Tuning a minibinder against GrpE

The surface of protein GrpE that this binder covers is made mostly of beta strands, where nonpolar side chains lie alongside acidic ones. The binder is a 72-residue miniprotein that meets this surface with its third strand and second helix. All structures and changes in binding described here come from computation, and none from measurement.

Target sequence: MKWRHDYMAEKKVEDLEMDLNEEELEESEVNEDKEFEELDKSEEENEVEELISTLKDENEKLNNEMEALKDRLLRTTGEYDNYRKRTDREKEGLYASACEDVLKEILPVLDNLERAILAKGDIEDLKKGVDMTLKQFKDSFKNLGVEEISTENGFDPNLHDAVMHVEDSQYGEKEVVEVFLKGYKKGDKIIRHSMVKVAN

Starting binder sequence: MAEVTLYGDPDEISEEELREKIVRMVERSSPGERIRVVFDIPSGSRVDLVGSTRDVEELLSKALVLLFYLRR

The predicted pose of the binder on its target:
């Protein structure tokens, strides 16, 4: 047992064996020598025992610190996970609310288009209904803070997409001749670039 | 860049032909690859669009709008 091994001892496993090539492993002697040797071994064993006790205390302290760190990591991880889940749910709710706001502004326009198709009348009445519905669409965009991108200041590659170019002396350099598809923005965010024909 | 070319008189270019050609090119392309749609018109004007296979519906919508204006 022992020592040796383990304490020795345990060596090994422990064990054991810082034994250790040490000359102190050599057995001792007899009666008086045994008492004297026990005192010498006792001092040497006390020094080794104190070192072992110190290492055990340090090991226990490090284990306690490790467990405390593990517990703190587990708690911090759990708190982060809860925060992340709450934040994700809040983002989903904001997205749903924004979509609802947009759809509420657009649904009356859809209703008016459906009524226009069902209405009895000639082509002039239909065109009038469509024109009124387009105005309602523009009003809905205004309520949502959506603006049409201007082409009055000439071609701007940050705002407009030039899909057709012509050379025509009737127009100035890089003049927007025609808007094929209107662009829109909300604040600083471009929703869609204007699709334009550019001269020169 | 992959390219779809539509030749000739705009009245000869059907909207279904345009849609089919763009969809076929998208199907043959890698995700996110850019596609150029070119209208090669005898009047001497060349019109093209560049889009991405990630935004197929936007590319189709723009191409159909251009076809509408070219027929006027």
């Amino acid at each position: 047992m022992k020592w040796r091994h383990d304490y020795m001892a345990e060596k090994k496993v422990e064990d054991l064996e810082m034994d250790l090539n040490e000359e102190e492993l050599e057995e001792s002697e007899v009666n008086e020598d045994k008492e004297f040797e026990e005192l010498d071994k006792s001092e040497e064993e006390n020094e080794v025992e104190e070192l072992i006790s110190t290492l055990k205390d340090e090991n226990e302290k490090l284990n306690n610190e490790m467990e405390a760190l593990k517990d703190r990591l587990l708690r911090t991880t759990g708190e982060y996970d809860n925060y992340r889940k709450r934040t994700d749910r809040e983002k989903e709710g904001l997205y749903a609310s924004a979509c609802e706001d947009v759809l509420k502004e657009i649904l009356p326009v859809l209703d008016n288009l459906e009524r226009a198709i069902l209405a009895k009348g000639d082509i002039e009445d239909l065109k009038k209904g469509v024109d009124m519905t387009l105005k309602q669409f523009k009003d809905s965009f205004k309520n949502l803070g959506v603006e049409e991108i201007s082409t009055e200041n000439g071609f701007d590659p940050n705002l407009h997409d030039a899909v057709m170019h012509v050379e025509d002396s009737q127009y100035g350099e890089k003049e927007v001749v025609e808007v094929f598809l209107k662009g829109y923005k909300k604040g600083d965010k471009i929703i869609r670039h204007s699709m334009v024909k550019v001269a020169n | 860049m992959a390219e779809v070319t539509l030749y000739g008189d705009p009245d000869e270019i059907s909207e279904e032909e345009l849609r089919e050609k763009i969809v076929r090119m998208v199907e043959r392309s890698s995700p996110g690859e850019r596609i150029r749609v070119v209208f090669d018109i005898p009047s001497g004007s060349r019109v093209d669009l560049v889009g991405s296979t990630r935004d197929v519906e936007e590319l189709l919508s723009k191409a159909l709008v251009l076809l509408f204006y070219l027929r006027r």

On the binder's third strand, Val47 rests against the target's Met164, and Asp48 makes a backbone hydrogen bond with the target's Val163. On its second helix, Lys62, Val65, Leu66 and Tyr69 together cover the target's Val163, Glu178, Phe180 and Met195, while Arg72, just past the helix, forms a salt bridge with that glutamate. Each candidate is built from and compared with the reference, the best design so far, which at first is the starting binder.

The first candidate carries Y69R, replacing a helix tyrosine that lies against the target's Glu178 and Phe180. Predicted affinity increases, and this becomes the reference. Arg69 still leans on Phe180, but it also hydrogen bonds to that residue's backbone and forms a salt bridge with Glu178. Elsewhere, the binder's Leu70 gains contact with the target's Met164, while its Val65 and Leu66 draw away from the target's Met195. Arginine probably suits this spot because its long stem preserves nonpolar contact while its charged tip finds polar partners.

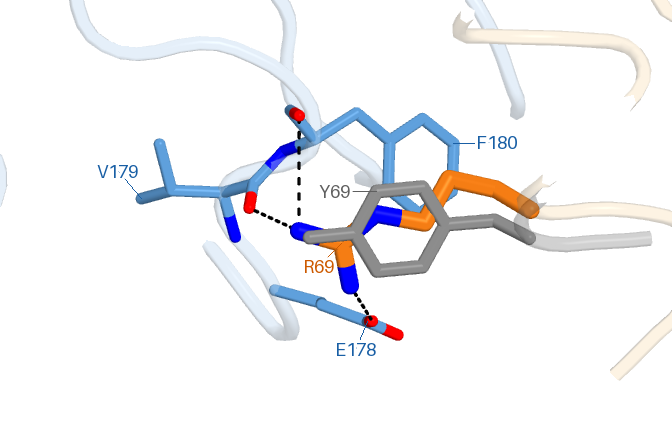
Y69R beside the target's Glu178, Val179 and Phe180, with the old side chain in gray, the new one in orange and target residues in blue. The close-ups each come from a single predicted structure, whose polar contacts are dashed; a bond that most other predictions lack is treated as absent in the text.

The next candidate combines E58N and K62E on the same helix. Glu58 only grazes the target's Arg192, and Lys62 rests on the target's Met195. The pair is computed to be strongly unfavorable. Asn58 has no lasting contact, Glu62 moves onto the target's Leu181, and the binder's Leu49 and Leu70 lose their contacts with the target's Val163 and Met164, respectively. Reversing the charge at position 62 may shift the helix, but the effects of the two edits cannot be separated.

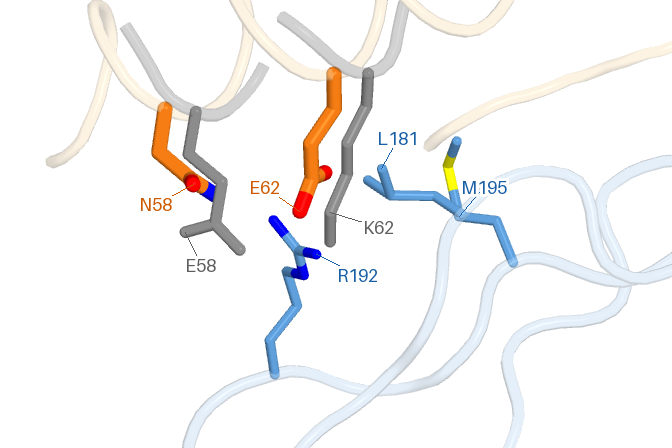
E58N and K62E with the target's Leu181, Arg192 and Met195.

E15D and D48V are then tried together. Glu15, on the first helix, has no regular partner on the target, while Asp48 bonds through its backbone to the target's Val163. Predicted affinity is higher, so both edits are carried forward. Asp15 stays out of contact, and Val48 keeps the backbone bond. The binder's Val47 now reaches the target's Val163 and its Leu66 regains the target's Met195, while its Leu49, Lys62 and Leu70 lose packing. Valine favors strand conformations more than aspartate does and may steady this segment, although neither edit is tested alone.

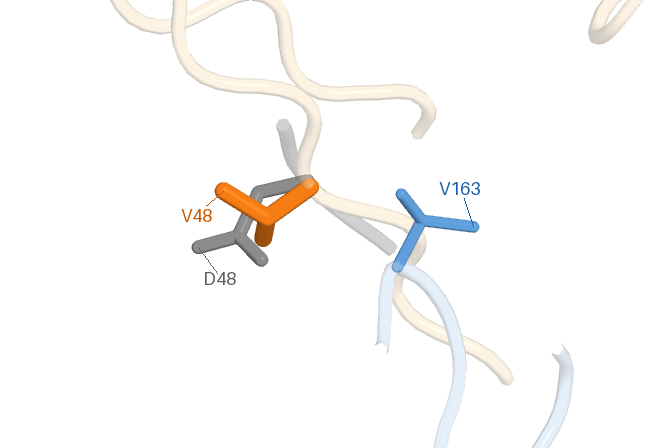
D48V next to the target's Val163.

R71K exchanges one positive side chain for another near the end of the second helix, where Arg71 makes no sustained contact with the target. Predicted affinity is essentially unchanged, and the reference stays. Lys71 finds no partner either, as might be expected of a conservative edit outside the interface.

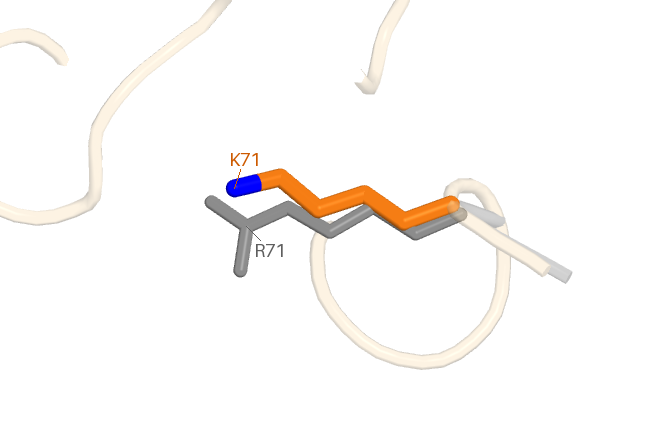
R71K, with no target residue near enough to draw.

On the third strand, V47M and V48L lengthen neighboring side chains. Val47 touches the target's Val163 and Met164, and Val48 holds the backbone bond to Val163. Predicted affinity decreases sharply. Met47 lies against the target's Met164 and extends to Phe180, Leu48 preserves the backbone bond, and the binder's Lys62 returns to the target's Met195. Methionine may crowd the interface, or leucine may support the strand less well than valine, and this candidate cannot distinguish the two.

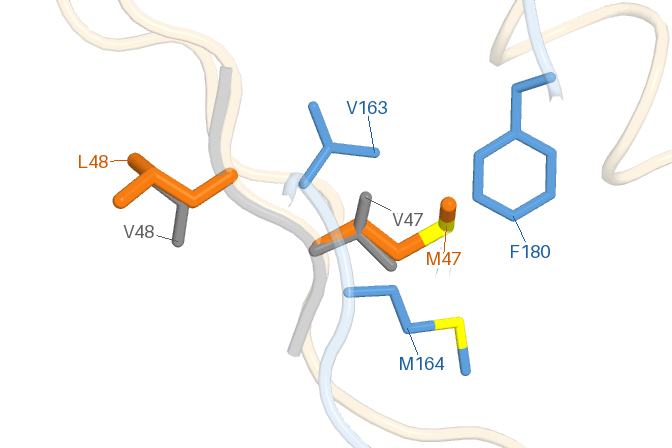
V47M and V48L with the target's Val163, Met164 and Phe180.

L66V alters a helix leucine that sits among the target's Val163, Phe180 and Met195. The edit is computed to be unfavorable. Val66 only brushes Phe180 and Met195, although the binder's Leu49 and Lys62 pick up contact with the target's Val163 and Met195. Valine is probably too short to fill this nonpolar patch, and it is also less suited to a helix.

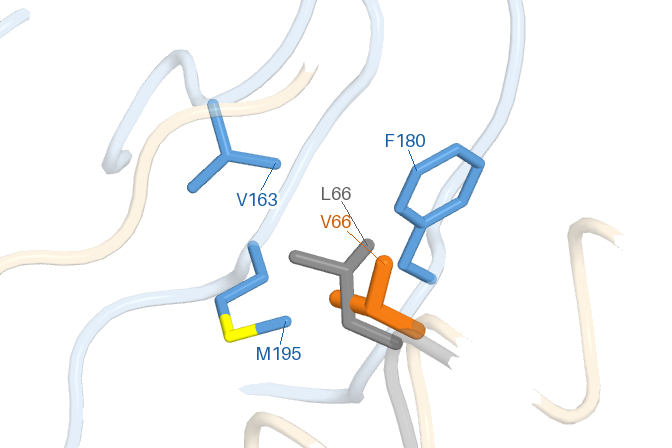
L66V among the target's Val163, Phe180 and Met195.

K62F puts an aromatic ring in place of a helix lysine that, in the present reference, just skims the target's Leu181 and Met195. Predicted affinity is much lower. The modelled arrangement is too uncertain to assign contacts to Phe62, so contacts cannot explain the result. Nearby nonpolar target residues are evidently no guarantee that a nonpolar replacement will help.

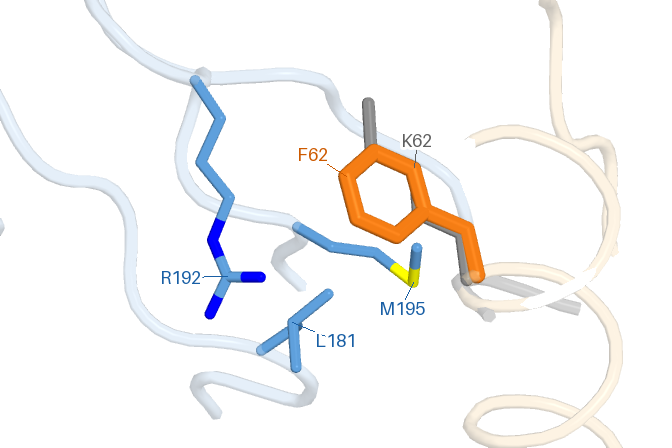
K62F with the target's Leu181, Arg192 and Met195.

V47A trims the strand valine that contacts the target's Val163 and Met164. This edit is computed to be favorable and joins the reference. Ala47 keeps only the Met164 contact, and the binder's Leu70 now settles against that same methionine. A plausible reading is that the smaller side chain lets the strand and helix close around Met164 together, so removing atoms at one position improves the fit at another.

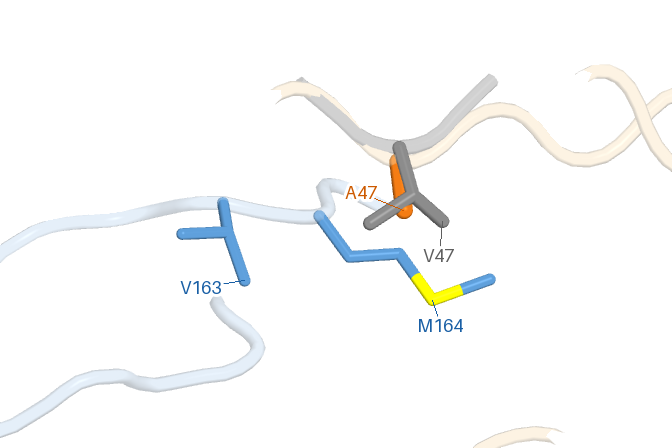
V47A beside the target's Val163 and Met164.

Farther along the strand, L49V replaces a leucine in glancing contact with the target's Asp161, Val163 and Met195. Predicted affinity decreases. Val49 sits more firmly against Val163 and Met195, and the binder's Lys62 also meets Met195, but its Leu70 comes off the target's Met164. Closer contact at this end of the interface may come at the cost of the fit at the other.

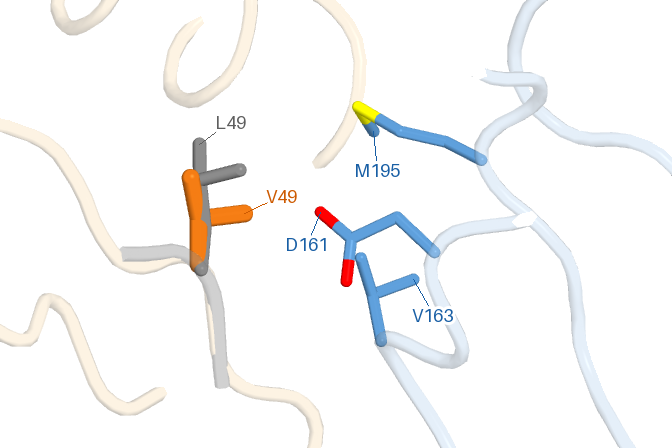
L49V with the target's Asp161, Val163 and Met195.

D40H changes the binder's second strand, where Asp40 has no persistent contact with the target. The edit is computed to be roughly neutral and is not kept. His40 also stays clear of the target, which probably explains why losing the negative charge matters so little.

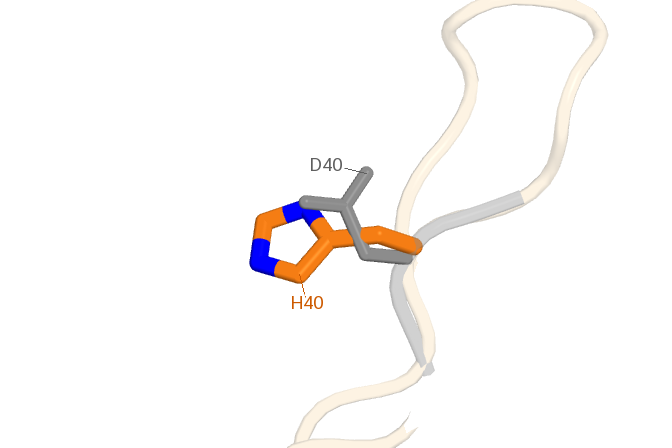
D40H, with no target residue close enough to be shown.

A47Y places a large ring where alanine rests on the target's Met164. Predicted affinity is lower than for the reference. Tyr47 touches both Met164 and Phe180 of the target, while the binder's Leu70 loses its hold on Met164. The ring likely takes up room that the helix needs. Met47 also reached Phe180 in a candidate with lower predicted affinity, which is consistent with a preference for a small residue here.

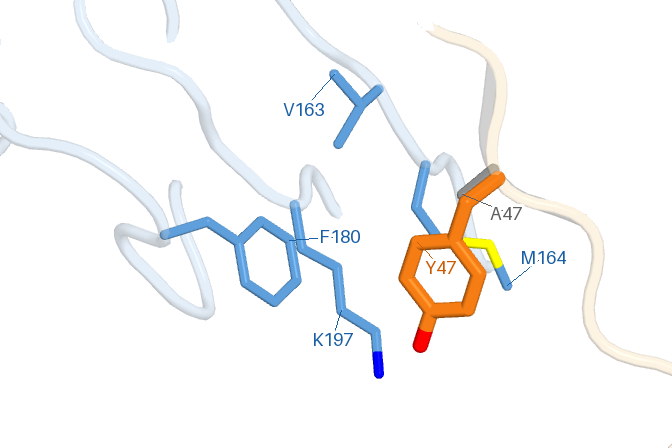
A47Y with the target's Val163, Met164, Phe180 and Lys197.

Another candidate pairs S45D with L49F on the third strand. Ser45 lightly touches the target's Met164, and Leu49 grazes the target's Asp161, Val163 and Met195. Predicted affinity stays about level, and the reference is retained. Asp45 now lies against Met164, and both Phe49 and the binder's Lys62 meet Met195, but the binder's Leu66 loses the target's Val163. Gains and losses may cancel, though the contribution of each edit is unknown.

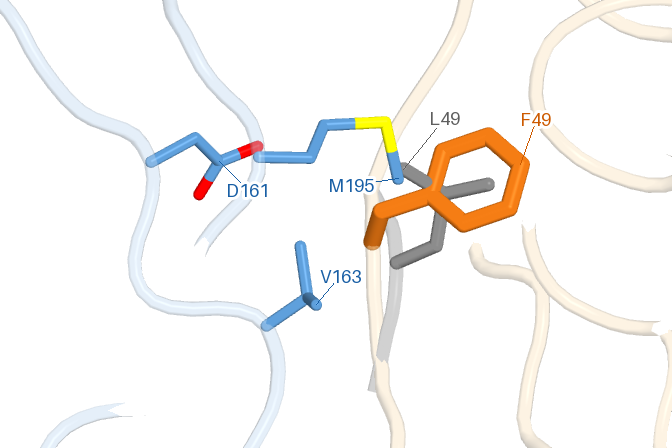
L49F near the target's Asp161, Val163 and Met195.

V65W and R69F bring two aromatic residues into the second helix. In the reference, Val65 contacts the target's Leu181, while Arg69 pairs with the target's Glu178, bonds to the backbone of Val179 and Phe180, and leans on Phe180. For this candidate, predicted affinity is far lower. Trp65 still touches Leu181 and Phe69 still touches Phe180, but the salt bridge and hydrogen bonds are gone. Their loss is a likely cause, and the bulk of tryptophan may also contribute.

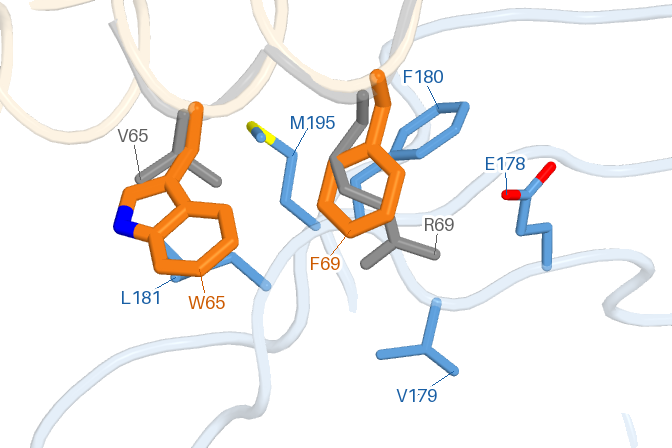
V65W and R69F with the target's Glu178, Val179, Phe180, Leu181 and Met195.

R69Y and L70D restore the starting tyrosine and put an acid beside it. They replace the arginine that engages the target's Glu178, Val179 and Phe180 and the leucine that covers the target's Met164. The combination is computed to be highly unfavorable. Tyr69 retains only its packing against Phe180, and Asp70 has no stable partner. The binder's Ser45, Leu49 and Lys62 gain contacts, while its Val65 and Leu66 lose the target's Leu181 and Val163, respectively. The earlier single edit at position 69 suggests that removing arginine accounts for part of the decline, and a charge in place of nonpolar Leu70 may add to it.

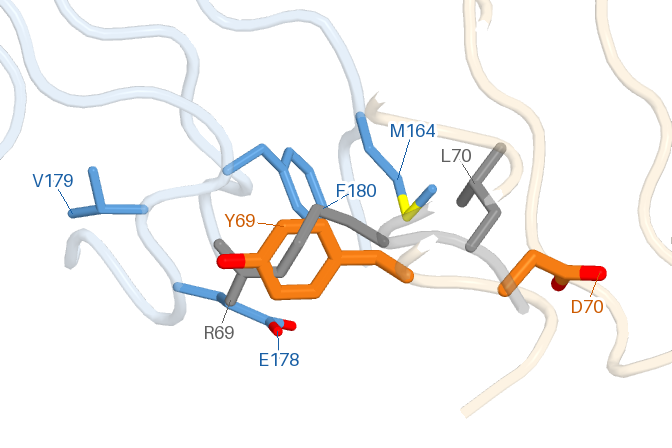
R69Y and L70D with the target's Met164, Glu178, Val179 and Phe180.

L49W introduces the largest side chain where the strand leucine skims the target's Asp161, Val163 and Met195. The result is a decrease in predicted affinity. Trp49 presses against Val163 and Met195, and the binder's Lys62 gains the target's Leu181 and Met195, but its Leu66 loses Met195. The indole ring may be competing with Leu66 for the same surface.

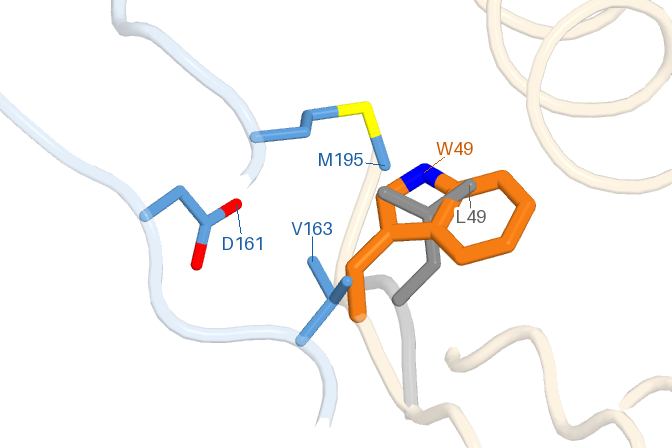
L49W beside the target's Asp161, Val163 and Met195.

The best design overall is the reference established by V47A. It carries E15D, V47A, D48V and Y69R, its interface is modelled with confidence, and its predicted affinity is far higher than that of the starting binder.

Final binder sequence: MAEVTLYGDPDEISDEELREKIVRMVERSSPGERIRVVFDIPSGSRAVLVGSTRDVEELLSKALVLLFRLRR

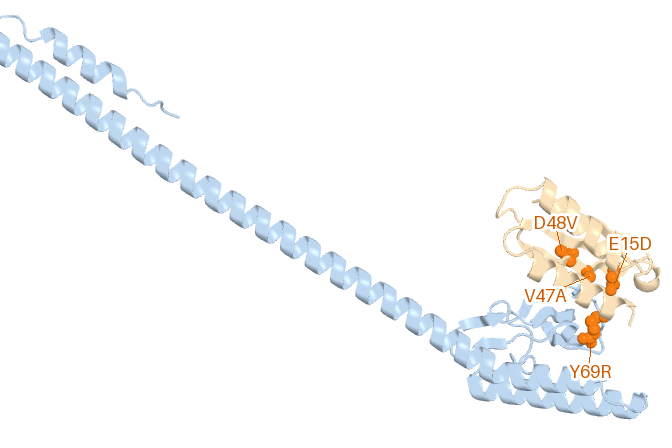
The whole final complex, with the target in pale blue, the binder in pale orange and side chains that differ from the start as orange spheres.

Against this face of GrpE, the predictions favor a closely fitted nonpolar interface with a charged anchor at its edge. On the binder's helix, the anchor is Arg69, which engages the target's Glu178 and the backbone of Val179 and Phe180. Position 66 needs the reach of leucine to span the target's Val163, Phe180 and Met195. The binder's Val65 and Leu70 cover the target's Leu181 and Met164, though neither is edited alone. On the strand, the predictions favor a small residue at 47 and leucine at 49, with phenylalanine tolerated there alongside S45D. Position 48 bonds through its backbone, and a strand-forming residue such as valine probably helps.

The predictions argue against bulk at 47, valine or tryptophan at 49, shortening Leu66, and trading Arg69 for an aromatic ring. They also favor keeping Lys62 and, less certainly, keeping acid away from position 70. Edits outside the interface, at 40 and 71, make little difference, and a new contact is best judged by what it costs the rest of the interface.